# A minibinder against an AsnC family regulator, one side chain at a time

Our target is an AsnC family transcriptional regulator from Pseudomonadota. The site we care about takes in a helix, a strand and the loop that follows the strand, and it mixes hydrophobic side chains with charged ones. Every structure and binding outcome here is a computed prediction, with nothing measured at the bench.

Here is the target: MDKFDQRILALLRKNARLSVTAIAREVNLSRSAVSDRIRQLETSGVITGYHAQVASPQKPVKAFLELFYGESRCEEFAEQMRAFPEIKRCSGISGETDMLVYIEADSMERLIEIRAAIEQYPKMQRVKTHMVMKEWAF

And here is our starting binder, 69 residues long: GHPRAYEVIMQYYRAWHAILVKQGRARVPLAEIERQAEEAFDDLAARYGTDERIVQAAMDRVEREYLNQ

Structure prediction before any mutation:
Amino acid sequence: MDKFDQRILALLRKNARLSVTAIAREVNLSRSAVSDRIRQLETSGVITGYHAQVASPQKPVKAFLELFYGESRCEEFAEQMRAFPEIKRCSGISGETDMLVYIEADSMERLIEIRAAIEQYPKMQRVKTHMVMKEWAF
Amino acid sequence: GHPRAYEVIMQYYRAWHAILVKQGRARVPLAEIERQAEEAFDDLAARYGTDERIVQAAMDRVEREYLNQ
Repeated sequence: MDKFDQRILALLRKNARLSVTAIAREVNLSRSAVSDRIRQLETSGVITGYHAQVASPQKPVKAFLELFYGESRCEEFAEQMRAFPEIKRCSGISGETDMLVYIEADSMERLIEIRAAIEQYPKMQRVKTHMVMKEWAF
Repeated sequence: GHPRAYEVIMQYYRAWHAILVKQGRARVPLAEIERQAEEAFDDLAARYGTDERIVQAAMDRVEREYLNQ
């Protein structure tokens, strides 16, 4: 990965909606060269995806769920978690906890409904809920 | 802080009660659940002070109460 690729990535990190024309102007490359580099960065897995940040109209209830199931099943459970748009992140982690699930729900009742659904998954042994009381962003 | 912990505990107890009502498993009225939340807050705050540790202890308490019914 050369200096042009690094500059293209820096621009996309700040604004992924920049046009190929705008990027080409900023890095002094042709449009075709920038397009080819972006495609190569995507196919090689350096660019893993693009996502919108969307404002929430109200303050959600935030919690982490610890999942214990005792076997290597992270992919299986992660796929099932896609059913819940409130689940913002799933992480397979080291230690006795097998997966950590981050939830932003519109209500405490909805949070408990999601927890209850997860508890009923085959091979799920235990679910422990941790309410987010404070958070800091850096 | 203090108001946040009380609010979270009360919401959690109410939410558990609402789910049990929907499942036909509620054994007491909402007012009793709210009294239990108040009692749990007061008891745990007296023993441990008012911080995030009492929230988890109160959540564990209501889960034990309802899962053992």

The binder meets the site with two helices. Helix 1 lies mostly against the target helix, around Met108 and Ile112, while helix 3 runs beside the target's strand and loop, around Thr129 and Met133. Each variant makes one edit to the baseline, meaning the best design so far, and is compared with it.

## The target's Arg115 and Met108

We begin with E63M. The binder's Glu63, on helix 3, forms a salt bridge with the target's Arg115. As a result of this edit, a great deal of predicted affinity is lost.

The variant cannot be placed on the target with confidence, so we have no new contacts to inspect. Methionine is long but uncharged, and the missing partner for the arginine is the likely problem.

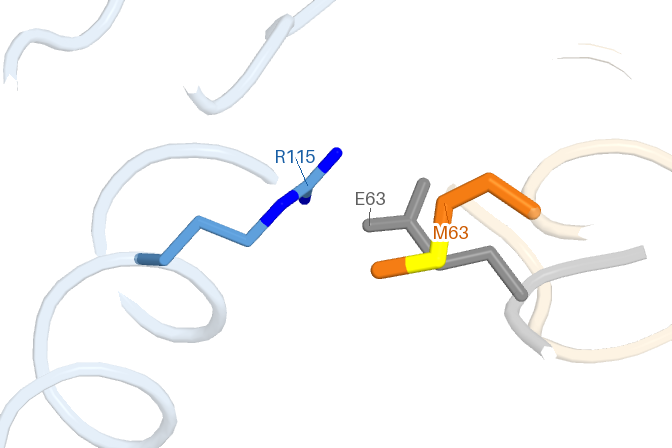
E63M beside the target's Arg115, with the old side chain in gray, the new one in orange and target residues in blue. Throughout, dashed lines are the polar contacts of just the one model drawn; a bond that most other predictions lack is treated as absent in the text.

Now take Q11W, on helix 1, where the binder's Gln11 only grazes the target's Met108. So, the variant versus the baseline: the variant is predicted to bind far more weakly.

Trp11 rests against both Val61 and Met108 of the target, so the contacts alone don't explain the drop. Perhaps the large, rigid ring is awkward to accommodate.

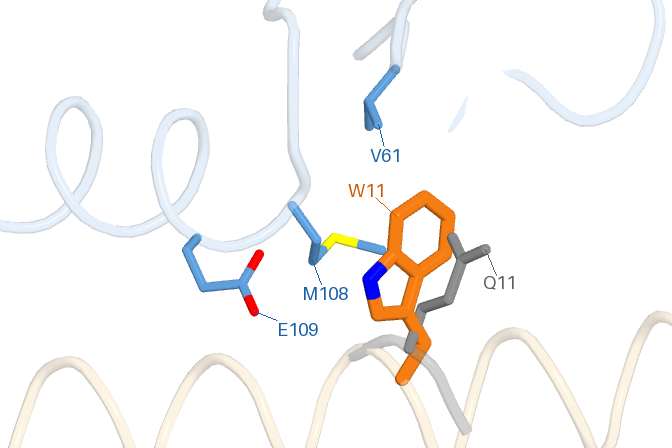
Q11W with the target's Val61, Met108 and Glu109.

One turn along the helix comes A15L. The binder's Ala15 sits against the target's Met108 and Glu109. This edit yields a binder expected to grip the target less firmly than the baseline does.

Leu15 keeps both neighbors and adds the target's Ile112, and the binder's Trp16 reaches the target's Arg115. But the binder's Val8 loses the target's Met131 and Met133, and its Tyr12 loses Met108. The larger side chain may be levering part of helix 1 away.

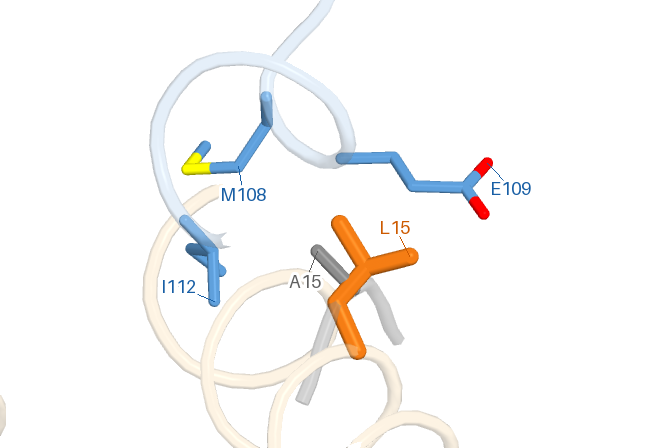
A15L with the target's Met108, Glu109 and Ile112.

## The strand backbone and the helix face

Over on helix 3, consider Q56I. The binder's Gln56 hydrogen bonds to the backbone of the target's Thr129. The prediction for this binder is that the edit makes it bind much worse.

No reliable bound structure emerges. Isoleucine's side chain cannot donate or accept a hydrogen bond, so it probably leaves that backbone group without a partner.

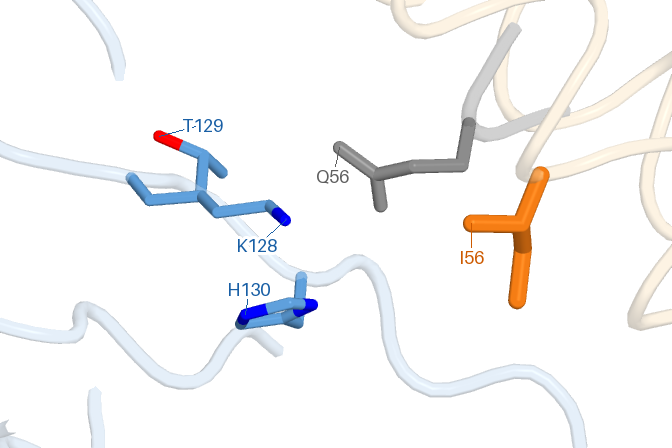
Q56I with the target's Lys128, Thr129 and His130.

With A15Y we return to the binder's alanine that touches the target's Met108 and Glu109. Introducing tyrosine is predicted to lower binding sharply.

Tyr15 touches those two residues plus the target's Ile112, and the binder's Trp16 again reaches the target's Arg115. That looks like a richer interface, but touching more need not mean fitting better. Crowding is a plausible cause, although the contacts don't show it directly.

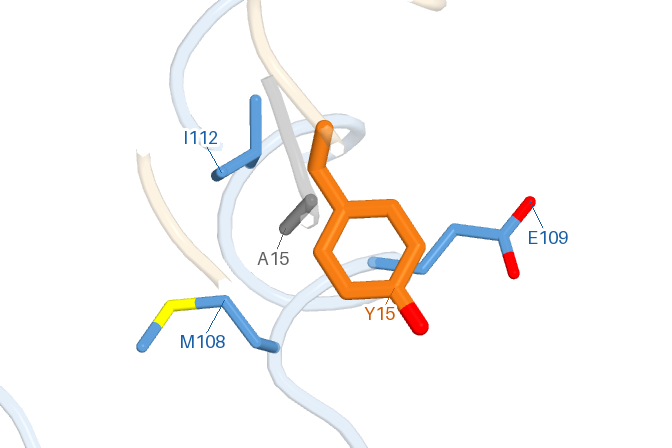
A15Y beside the target's Met108, Glu109 and Ile112.

A15W puts tryptophan in the same spot, replacing the methyl group that meets the target's Met108 and Glu109. Given this edit, the variant is expected to fall far short of the baseline.

This time the binder's placement is uncertain. The simplest reading is that a double ring cannot fit where the two helices come so close.

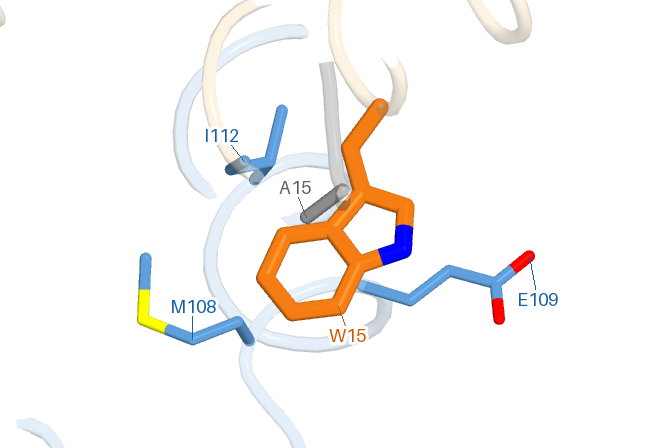
A15W with the target's Met108, Glu109 and Ile112.

## Across the methionine patch

Next is V8E. The binder's Val8 nestles against two target methionines, Met131 and Met133. With glutamate there, much of the computed affinity is lost.

We get no trustworthy model of the complex. Burying a carboxylate means stripping away its water, and these methionines presumably offer little in return.

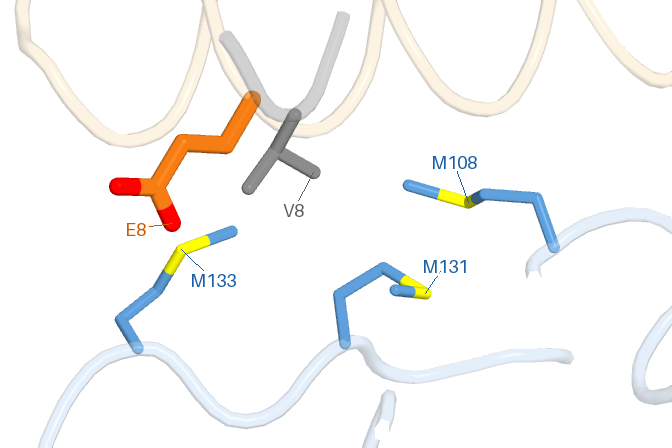
V8E with the target's Met108, Met131 and Met133.

Y12R changes the binder's Tyr12, whose ring lies on the target's Met108 and Ile112. Set against the baseline, this variant is modelled as a far weaker binder.

Its position on the target is too uncertain to read contacts from. Arginine probably costs twice, by removing the aromatic ring and by bringing charge onto a hydrophobic surface.

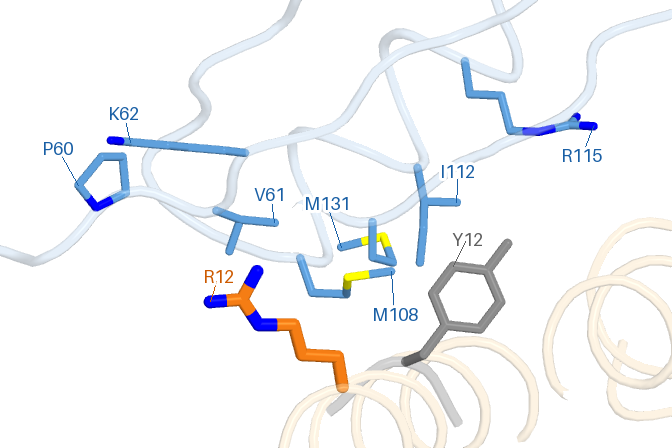
Y12R with target residues including Met108, Ile112, Arg115 and Met131.

On helix 3, V55W replaces the binder's Val55, which leans on the target's Met133. That yields a binder with a much looser predicted grip than the baseline.

No convincing bound arrangement comes out. Both side chains are hydrophobic, so the trouble is more likely tryptophan's size and shape.

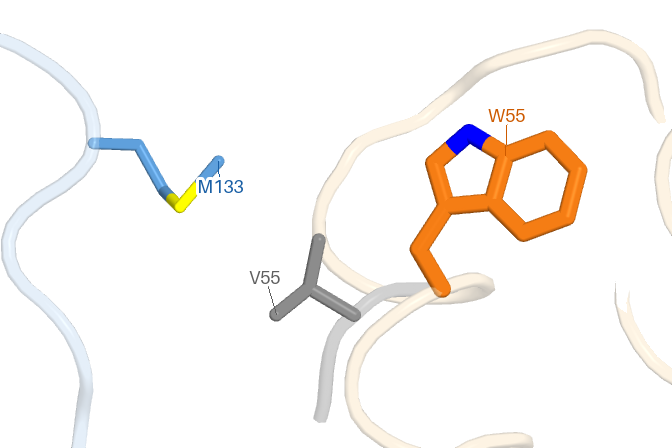
V55W beside the target's Met133, with the variant laid onto the earlier design's pose.

A15N brings a modest polar side chain to the binder's position 15, where alanine contacts the target's Met108 and Glu109. The computed verdict is that it binds the target far worse.

Asn15 keeps only Met108, and the binder's Val8 loses the target's Met131. Even this much extra volume may disturb the fit, with the further cost of partly burying an amide.

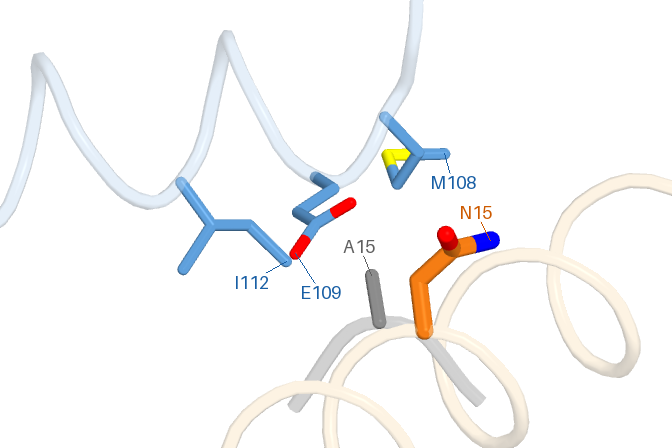
A15N with the target's Met108, Glu109 and Ile112.

Q11M revisits the binder's Gln11 and its glancing contact with the target's Met108. Introducing methionine is predicted to leave binding about where it is, and the baseline stays unchanged.

Met11 does settle against Met108, with no evident benefit. Set beside the tryptophan result, this suggests a position that tolerates a flexible chain but not a bulky ring.

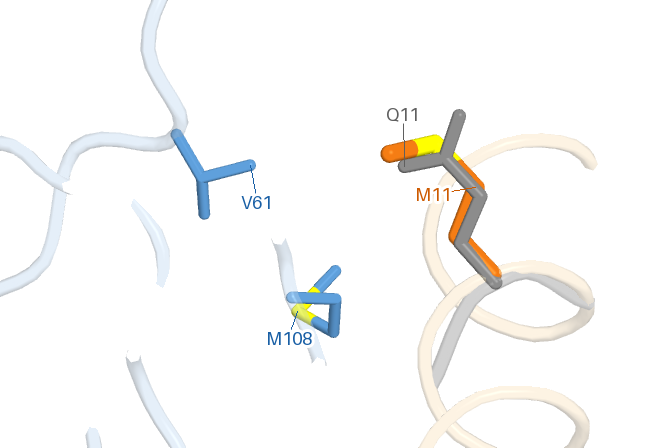
Q11M with the target's Val61 and Met108.

A15E places a charge where the binder's Ala15 meets the target's Met108 and Glu109. Given glutamate here, we expect binding far below the baseline's.

The complex cannot be modelled with confidence. To the apparent shortage of room, glutamate probably adds repulsion from the target's Glu109.

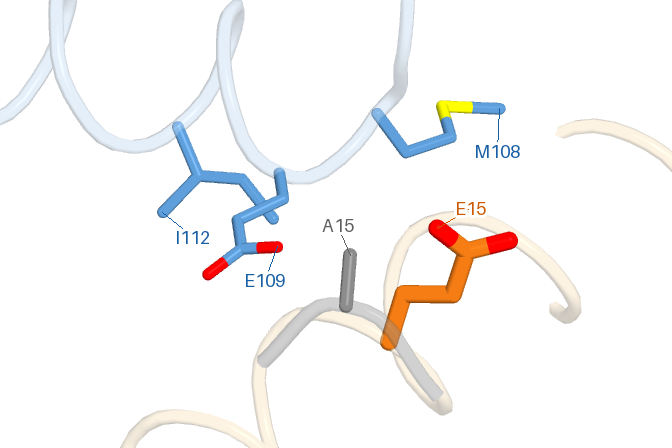
A15E beside the target's Met108, Glu109 and Ile112.

Y12F removes just the hydroxyl from the binder's Tyr12, the ring resting on the target's Met108 and Ile112. As a result, predicted affinity is gained, and this variant becomes our baseline.

Phe12 keeps both contacts. Elsewhere, the binder's Val55 picks up the target's Met131 as Val8 lets go of it, and the binder's Glu63 gains packing against the target's Arg115 and a hydrogen bond to Thr129. A fully nonpolar ring likely suits this patch better and may let helix 3 settle closer.

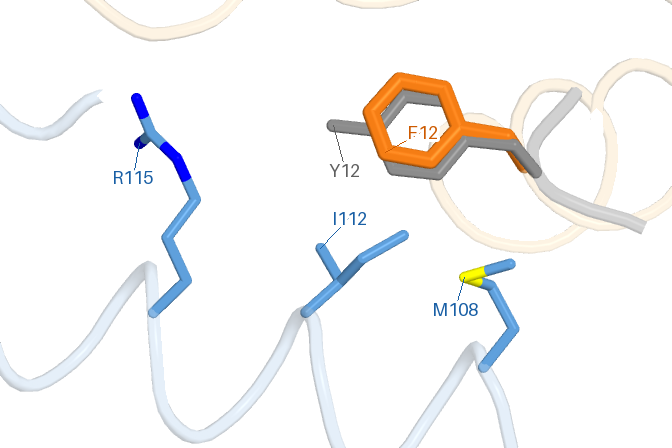
Y12F with the target's Met108, Ile112 and Arg115.

## From the target's Thr129 to its Ile112

With Y12F in place, we come to M59V. The binder's Met59 lies across the target's Thr129 and Met131. So, variant versus baseline: the variant is predicted to bind tighter, and we carry Y12F+M59V forward.

Val59 touches only Thr129, while the binder's Ala18 now reaches the target's Glu109. The local contacts don't explain the gain. Perhaps a short side chain fits the strand more snugly, and it has less flexibility to give up on binding.

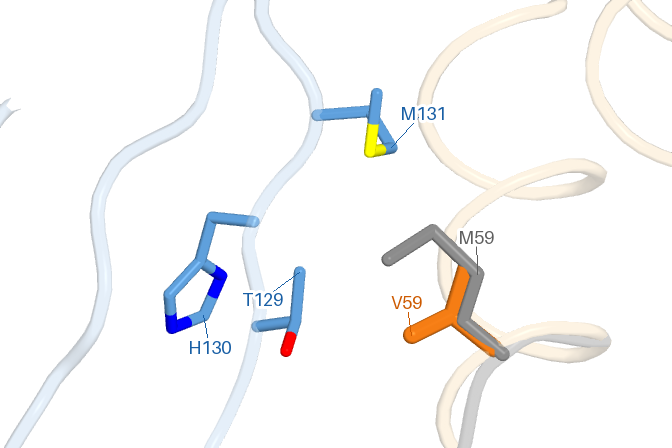
M59V with the target's Thr129, His130 and Met131.

Now E63H. In this baseline, the binder's Glu63 touches the target's Arg115, Lys128 and Thr129, forming a salt bridge to the arginine and hydrogen bonds to the threonine's backbone and side chain. The edit yields a binder that, as modelled, holds the target less firmly.

His63 retains only packing against Arg115. On helix 1, the binder's Gln11, Ala15 and Ala18 lose the target's Met108, Ile112 and Glu109, respectively. Giving up those polar links seems to loosen the interface some distance away.

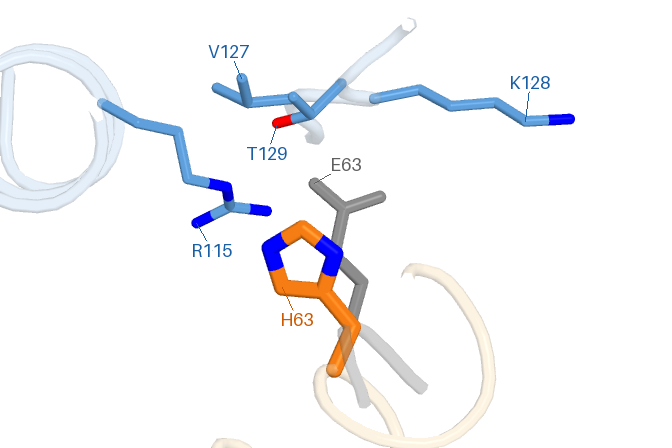
E63H with the target's Arg115, Val127, Lys128 and Thr129.

E63Q swaps that same carboxylate, linked to the target's Arg115 and Thr129, for an amide of nearly the same shape. By prediction, this makes the binder much worse at binding.

Gln63 touches Arg115 and hydrogen bonds to both residues, but the salt bridge and the backbone bond are gone. The binder's Glu52 also loses its salt bridge to the target's Lys134, and its Ala15 and Ala18 each lose a contact. All three replacements point to the negative charge, though the contacts don't clearly say why glutamine fares worse than histidine.

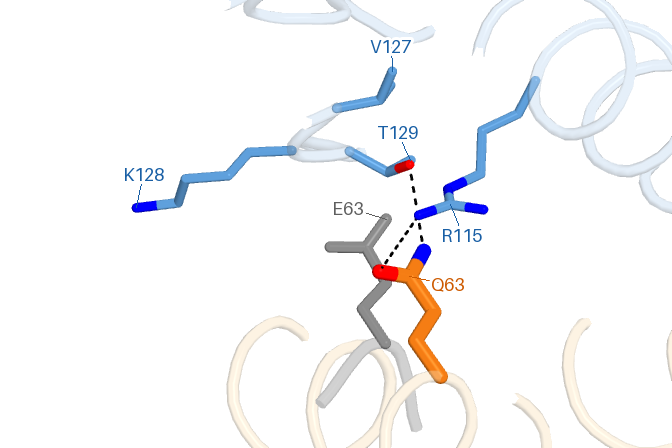
E63Q beside the target's Arg115, Val127, Lys128 and Thr129.

Back on helix 1, W16S changes the binder's Trp16, which in this baseline just brushes the target's Ile112. Introducing serine is predicted to raise binding, so the edit joins the baseline.

Ser16 makes similarly faint contact, and the binder's Ala18 loses the target's Glu109, so the contacts offer no explanation. Possibly the large ring hinders the fit while contributing little.

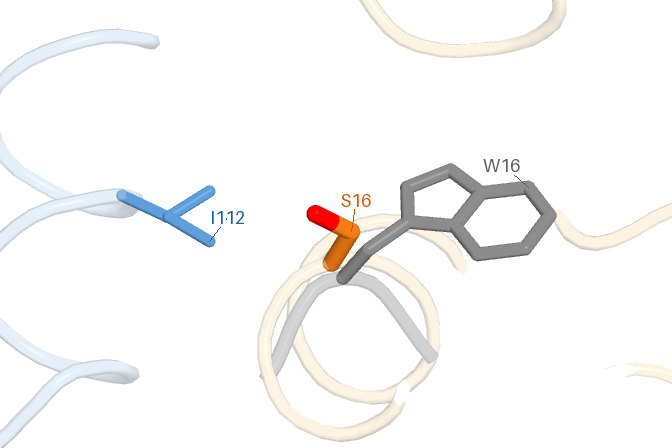
W16S with the target's Ile112.

## The whole interface

The best design overall is Y12F+M59V+W16S. It is predicted to bind far better than the starting design, and its interface is modelled with confidence.

Here is its sequence: GHPRAYEVIMQFYRASHAILVKQGRARVPLAEIERQAEEAFDDLAARYGTDERIVQAAVDRVEREYLNQ

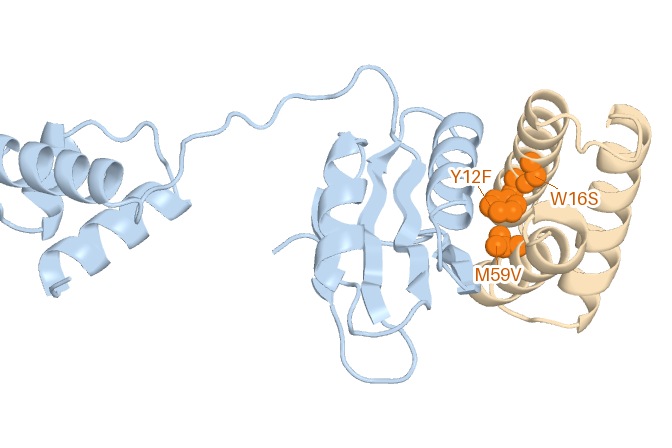
The whole final complex, with the target in pale blue, the binder in pale orange and the side chains changed by Y12F+M59V+W16S as orange spheres.

So what does this target want? The predictions favor a hydrophobic center of carefully matched size. That means phenylalanine at binder position 12, against the target's Met108, Ile112 and Met131, and valines at 8 and 55, against its Met131 and Met133. They also favor small residues nearby in the binder: alanine at 15, which beats every replacement tried, serine over tryptophan at 16, and valine over methionine at 59.

Around that center, they favor specific polar partners: glutamine at binder position 56 for the backbone of the target's Thr129, and glutamate at 63 for both Arg115 and Thr129. In the final model, the binder's Lys22 and Glu52 also pair with the target's Glu109 and Lys134, although no variant tests them.

And they argue against charge at binder positions 8 and 12, tryptophan at 11 or 55, anything larger than alanine at 15, and giving up either the hydrogen bond at 56 or the negative charge at 63.